Biochemist: The target is an HTH araC/xylS-type domain-containing protein from Acinetobacter.

Target sequence: MDFIELRLDYLHQHPADQSSLQQLAERVNLTERTLARYSQKELGMSLHEWRQRLKVMQAMSLLNAAHSVESIAFDLGYANASAFINMFKRWMGSTPDQFRKRYTVNE

Starting minibinder: MSKEKIKIIKKAADLSESPKEKDKVYEILKKEGVKIDIKEFYVYFTAKEFAKDMKPKGIRLLLKDLDVKVEDVLQ

Backbone model:
């Protein structure tokens, strides 16, 4: 049984999940420290860092499917649209609205 | 994403003075008359960028349900 793969698959299927690293570790009978160590060893990064990248990829898909920015923020587990917008802009260089407007019009 | 499109994207990134800037890479593709859907480009290019710091197990789950293969982002 691959504990990291189980946690990645869970997070992939539950983008709004608010579980702490401790709670994620408990579900597979690990301490938080051990899960964090396995994350670095098996992924090359923390689960938090990996999850942020996953949310960027999921956000792009949702933006292409005509979901509202507020709805996307909620679906990805952000407390409000501003938190999601700031995350997306940091990774993509533009706001979600700018991304959608610029790239949807080109279709 | 076809392998032909991936090869063209890689060449455009090599020609860019700022290959990390996705918009500039896309502008090179547009200038050369290459017809790549802008949404498809950003999904692939972002996935490839993220994969550089990630081991294969993480890459496989990152790309789940996307039209991007693990082999196409590994370098």
């Amino acid at each position: 049984m691959d504990f990291i793969e189980l946690r990645l698959d869970y997070l992939h299927q539950h983008p709004a999940d608010q579980s702490s690293l401790q709670q994620l570790a408990e579900r597979v009978n690990l301490t938080e420290r051990t899960l964090a160590r396995y994350s670095q060893k098996e992924l090359g990064m923390s689960l938090h860092e990996w999850r942020q990248r996953l949310k960027v990829m999921q956000a792009m898909s949702l933006l292409n499917a005509a979901h509202s920015v507020e709805s996307i923020a909620f679906d990805l587990g952000y407390a409000n649209a501003s938190a999601f917008i700031n995350m997306f802009k940091r990774w993509m260089g533009s706001t979600p609205d700018q991304f959608r407007k610029r790239y949807t019009v080109n279709e | 994403m076809s392998k032909e499109k991936i090869k063209i994207i890689k060449k455009a990134a090599d020609l860019s003075e700022s290959p990390k800037e996705k918009d500039k890479v896309y502008e090179i593709l547009k200038k050369e008359g290459v017809k790549i859907d802008i949404k498809e480009f950003y999904v692939y290019f972002t996935a490839k960028e993220f994969a550089k710091d990630m081991k294969p197990k993480g890459i496989r789950l990152l790309l789940k349900d996307l039209d991007v293969k693990v082999e196409d982002v590994l370098q």

Structural biologist: Nothing here is measured; all structures and effects on binding are computed predictions.

Biochemist: The first trial pairs Val43Tyr with Met54Ala. Binder Val43 grazes target Met57 and Met60, while Met54 rests on target Met45 and Trp50. What happens to the interaction?

Structural biologist: It is predicted to loosen greatly. Tyr43 packs against both methionines, but Ala54 loses Trp50, and that missing hydrophobic contact may be the cost.

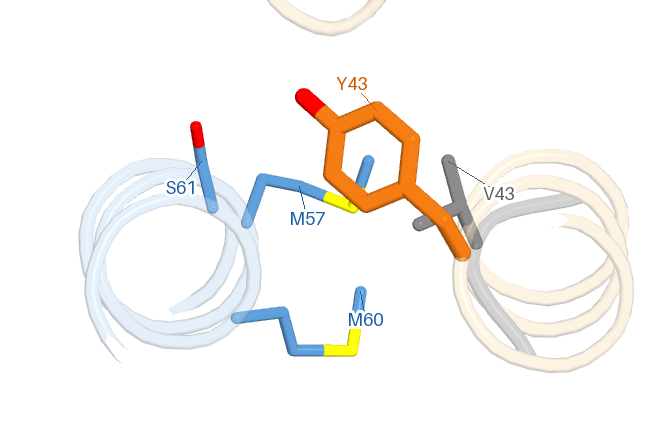
Val43Tyr near target Met57 and Met60, with the old side chain gray, the new orange and target residues blue. The close-ups each come from a single predicted structure, whose polar contacts are dashed; the text goes by what most predictions agree on, which may be fewer bonds.

Biochemist: Take Ala47Ser, Lys55Arg and Lys57Ala. Ala47 brushes target Met57, Lys55 hydrogen-bonds to the target's backbone, and Lys57 forms salt bridges with target Asp2 and Glu42. Does binding rise?

Structural biologist: No, predicted binding falls sharply. Arg55 keeps lysine's contacts and Ser47 makes no steady ones. Ala57 gives up both salt bridges, the likeliest cause.

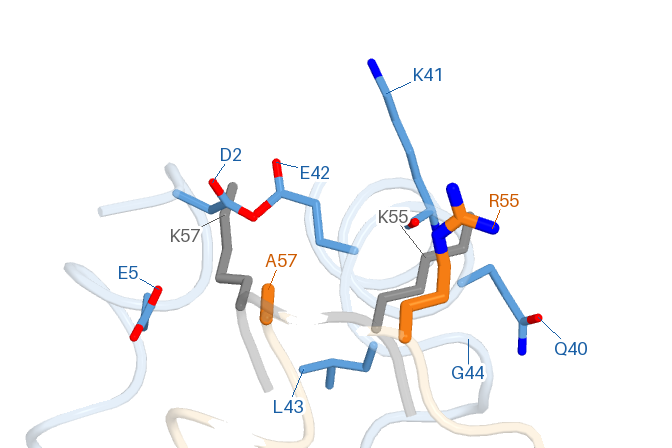
Lys55Arg and Lys57Ala near target Asp2, Lys41 and Glu42.

Biochemist: Ile38 touches target Tyr103, and Leu61 lies on target Leu8, Asp9 and Trp50. Do Ile38Gln, Met54Leu and Leu61Glu reduce affinity?

Structural biologist: Yes, in the prediction. Gln38 shifts to target Arg102, and Leu54 preserves methionine's contacts. Glu61 leaves Trp50 and sits near target Glu5 and Asp9, where like charges probably repel.

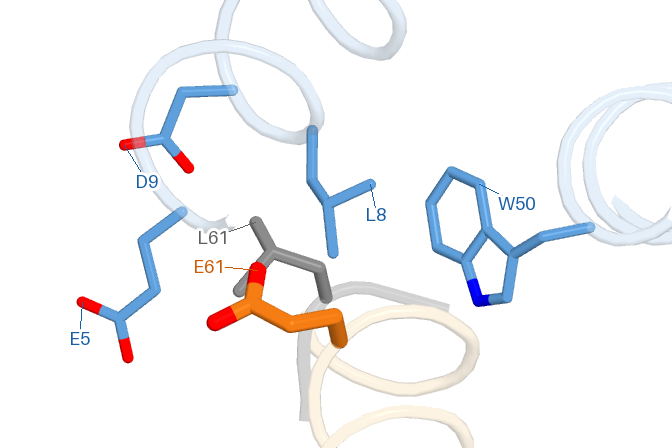
Leu61Glu near target Glu5, Leu8, Asp9 and Trp50.

Biochemist: Is the Lys39Phe, Val43Ile, Leu61Tyr variant predicted to be the better binder? Lys39, on helix 3, touches only target Asn64.

Structural biologist: Yes, predicted better, and it becomes the baseline. Phe39 adds target Met60, Ser61 and Tyr103, Ile43 settles against Met57 and Met60, and Tyr61 adds a hydrogen bond to target Glu5. Fuller packing probably helps, though no single mutation can claim the credit.

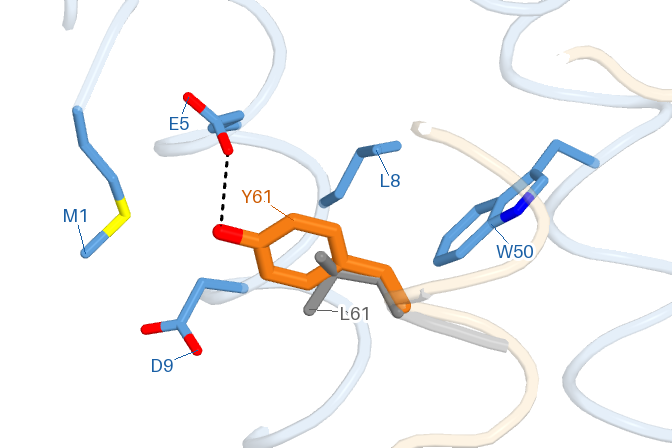
Leu61Tyr near target Glu5, Leu8, Asp9 and Trp50.

Biochemist: Lys48, also on helix 3, has no steady target contact. What does Lys48Phe do to the interaction?

Structural biologist: The model says it tightens, so this is our new baseline. Phe48 stays clear of the target too. Binder Lys22 gains a hydrogen bond and Tyr61 loses one, leaving the improvement unexplained.

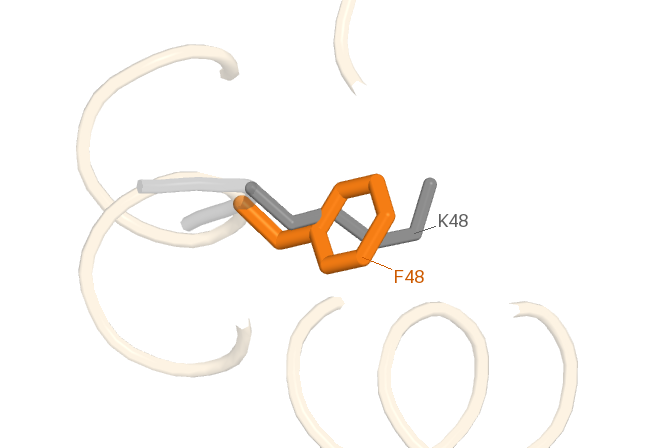
Lys48Phe, with no target residue close enough to draw.

Biochemist: Asp23 pairs with target Arg102, and Lys64 pairs with target Asp9 while touching His12. Does binding rise after Asp23Glu and Lys64Arg?

Structural biologist: No, it is predicted to stay about flat. Arg64 lets go of His12, but both salt bridges survive, suggesting that charge matters more than exact shape here.

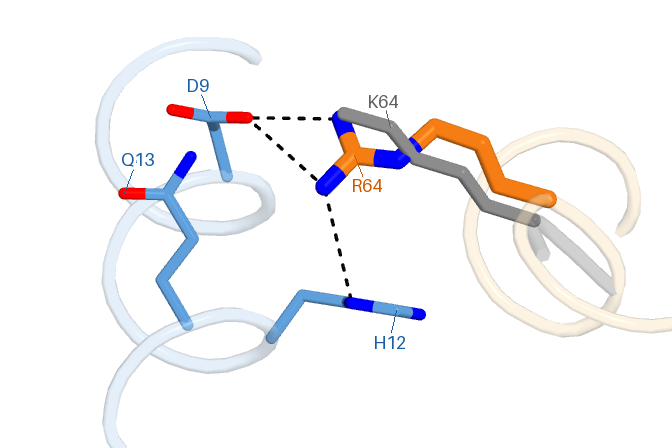
Lys64Arg near target Asp9 and His12.

Biochemist: Lys22 contacts target Trp91 and Met92, Tyr42 touches target Phe99 and hydrogen-bonds to Arg102, and Leu62 lies on target Arg53, Leu54 and Met57. Do Lys22Leu, Tyr42Trp and Leu62Glu reduce affinity?

Structural biologist: Yes, computed affinity drops. Leu22 and Trp42 both pack on Phe99 but lose their predecessors' hydrogen bonds. Glu62 brings a charge into largely hydrophobic surroundings. Any of these could be responsible.

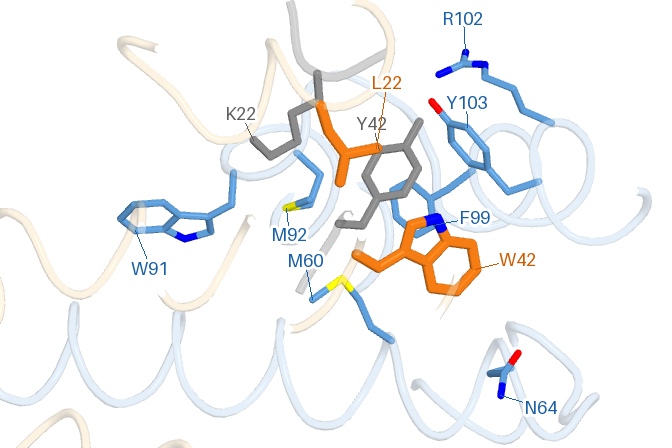
Tyr42Trp and Lys22Leu near target Trp91, Met92, Phe99 and Arg102.

Biochemist: Lys20 skims target Gly93, and Leu63 skims target Met57. Is the Lys20Leu, Leu63Lys variant predicted to bind better?

Structural biologist: No, predicted worse. Leu20 reaches target Met92, while Lys63 has no lasting contact. Binder Phe39 and Tyr61 lose some packing, but the cause is unclear.

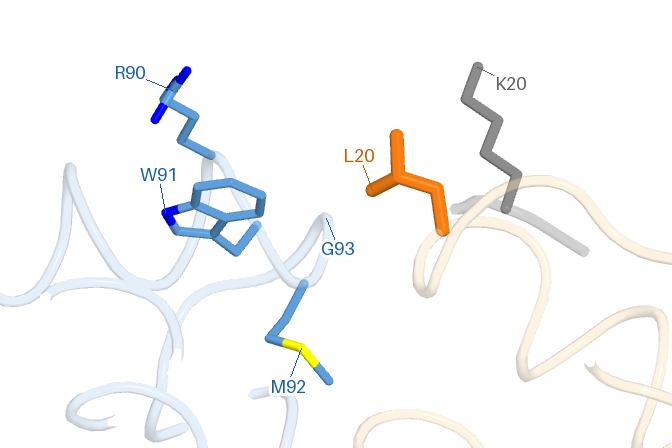
Lys20Leu near target Met92 and Gly93, with the old binder laid onto the new pose.

Biochemist: Ile38 now touches target Arg102, Tyr103 and Asn106, while Asp53 lightly meets target residues 43 to 45 and Arg53. What do Ile38Ala and Asp53Ala do?

Structural biologist: Nothing notable; the modelled interaction holds. Ala38 still reaches Arg102 and Tyr103, and Ala53 remains marginal, so neither original side chain seems essential.

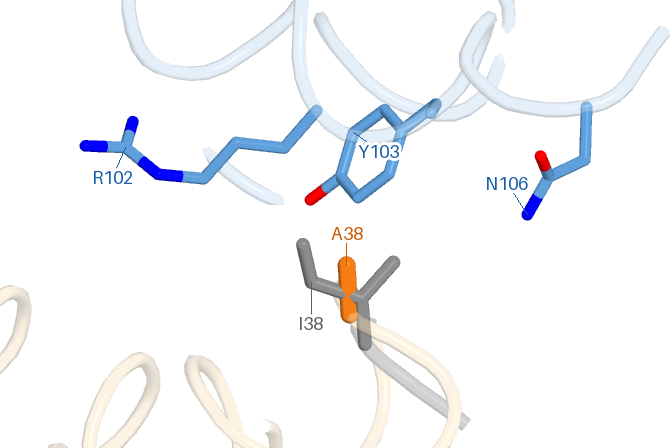
Ile38Ala near target Arg102, Tyr103 and Asn106.

Biochemist: Tyr42 contacts target Phe99 and Arg102, and Tyr61 covers target Glu5, Leu8, Asp9 and Trp50. Does binding rise with Tyr42His and Tyr61Phe?

Structural biologist: No, the prediction stays roughly level. His42 keeps Phe99 and hydrogen-bonds to target Tyr103 instead. Phe61 retains the same packing, so that hydroxyl looks dispensable.

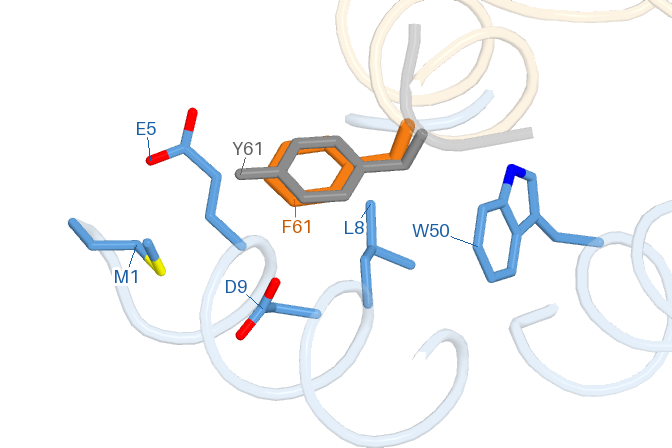
Tyr61Phe near target Glu5, Leu8, Asp9 and Trp50.

Biochemist: Tyr26 hydrogen-bonds to target Asn106, and Phe50 nestles among target Arg53, Val56, Met57 and Trp91. Do Lys20Arg, Tyr26Trp and Phe50Tyr reduce affinity?

Structural biologist: No, expected affinity is about unchanged. Arg20 stays peripheral and Trp26 leans on Asn106. Tyr50 loses Val56 and Trp91, but a ring against Arg53 and Met57 apparently suffices.

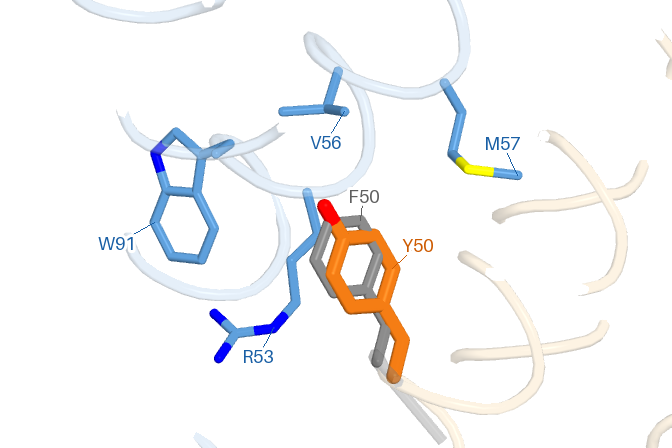
Phe50Tyr near target Arg53, Val56, Met57 and Trp91.

Biochemist: Now Phe50Lys at that same site, with Ile43Val, where isoleucine touches target Met57 and Met60. Is this variant predicted to be better?

Structural biologist: No, predicted far worse. Val43 keeps only Met60, and Lys50 hardly reaches the target. The starting design already had valine, so I suspect the lost ring, replaced by a positive charge near target Arg53.

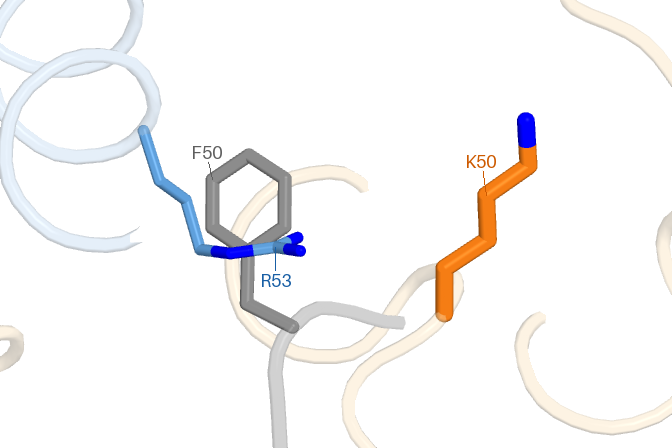
Phe50Lys near target Arg53, with the old binder laid onto the new pose.

Biochemist: What does Ile38Val alone do, beside target Arg102, Tyr103 and Asn106?

Structural biologist: The predicted interaction holds. Like alanine, valine gives up only Asn106, a contact that seems to matter little.

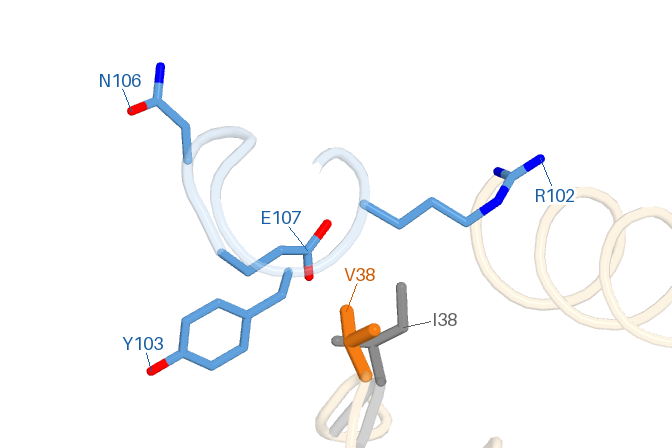
Ile38Val near target Arg102, Tyr103 and Asn106.

Biochemist: Gly58, on helix 4, hydrogen-bonds through its backbone to target Trp50. Does binding rise after Gly58Phe?

Structural biologist: No, computed binding falls steeply. The ring touches target Ile4, Leu8, Glu42 and Leu43, but the hydrogen bond disappears and binder Lys55 loses packing. Glycine probably allows a close approach that bulk obstructs.

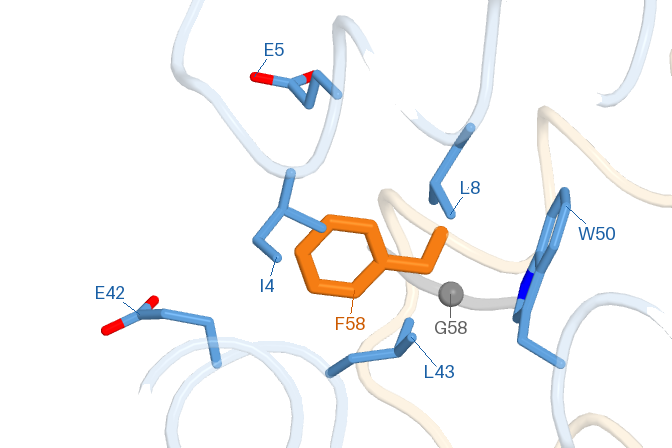
Gly58Phe near target Ile4, Leu8, Glu42, Leu43 and Trp50.

Biochemist: Pro19 rests on target Trp91 and Met92, Ile38 is beside target Tyr103, and Lys57 bridges target Asp2 and Glu42. Do Pro19Val, Ile38Met and Lys57Leu reduce affinity?

Structural biologist: Yes, they are predicted to reduce it. Val19 loses contact, while Met38 retains Arg102 and Tyr103. Leu57 trades its salt bridges for packing on target Ile4, Glu5 and Leu8. As with Ala57, the missing charge is a suspect, though not isolated.

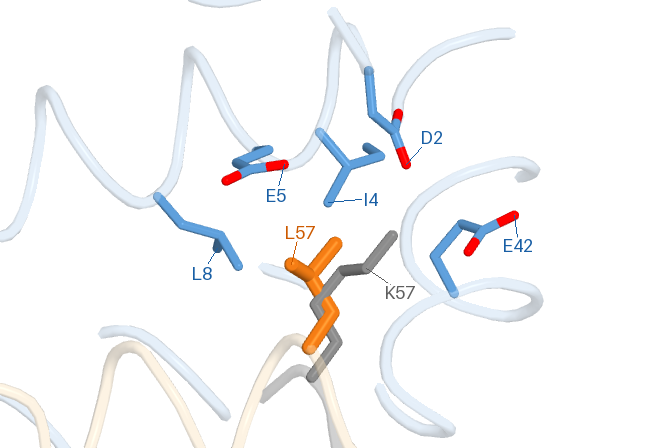
Lys57Leu near target Asp2, Ile4, Leu8 and Glu42.

Biochemist: Phe39 lies against target Met60, Ser61, Asn64 and Tyr103. Is Phe39Tyr predicted to bind better?

Structural biologist: No, predicted comparable. Tyr39 keeps all but Met60, so either ring seems to fit.

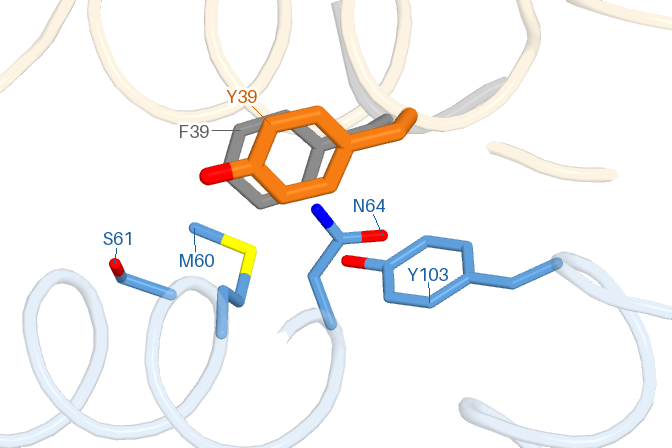
Phe39Tyr near target Met60, Ser61, Asn64 and Tyr103.

Biochemist: Neither Glu40 nor Glu49, on the binder's helix 3, steadily touches the target. What do Glu40Lys and Glu49Val do to the interaction?

Structural biologist: They tighten it in the model, and both join the baseline. Neither new residue makes steady contact. Binder Lys20 and Lys22 gain contacts around target Met92 and Ser94 while others fade, so any effect is presumably indirect.

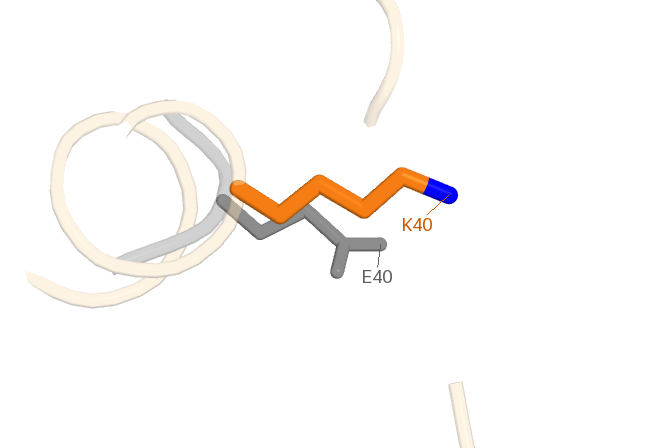
Glu40Lys, with no target residue close enough to draw.

Biochemist: Which design comes out best overall?

Structural biologist: That one, carrying Lys39Phe, Glu40Lys, Val43Ile, Lys48Phe, Glu49Val and Leu61Tyr. It is predicted to bind far better than the start, with a confidently modelled interface.

Final sequence: MSKEKIKIIKKAADLSESPKEKDKVYEILKKEGVKIDIFKFYIYFTAFVFAKDMKPKGIRYLLKDLDVKVEDVLQ

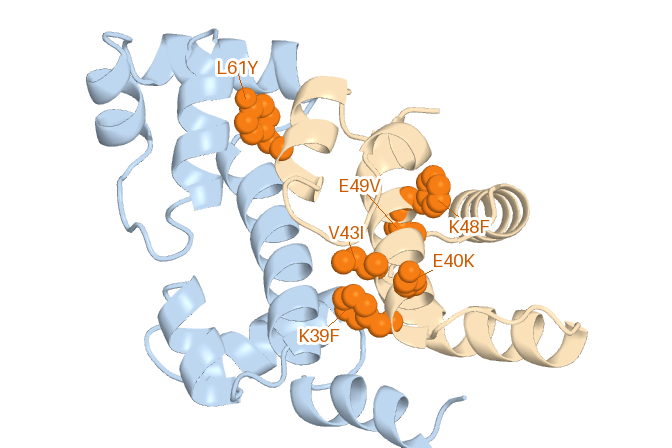
The final complex, target pale blue and binder pale orange, with changed side chains as orange spheres.

Biochemist: So what does this target want from a binder?

Structural biologist: The predictions favor a hydrophobic center: an aromatic ring at binder position 50, Ile43 and Leu62 near target Met57, and Met54 against target Trp50. Phenylalanine or tyrosine suits positions 39 and 61, while 58 favors glycine. Around these, they favor complementary charges: Lys57 and a positive residue at 64 facing the target's acidic side chains, and an acid at 23 facing target Arg102. Position 38 tolerates smaller residues, and the gains from 48 and the 40/49 pair remain unexplained.

They disfavor bulk at 58 most directly. Judging from combined mutations, they also argue against lysine at 50, alanine at 54, a neutral residue at 57, and glutamate at 61 or 62.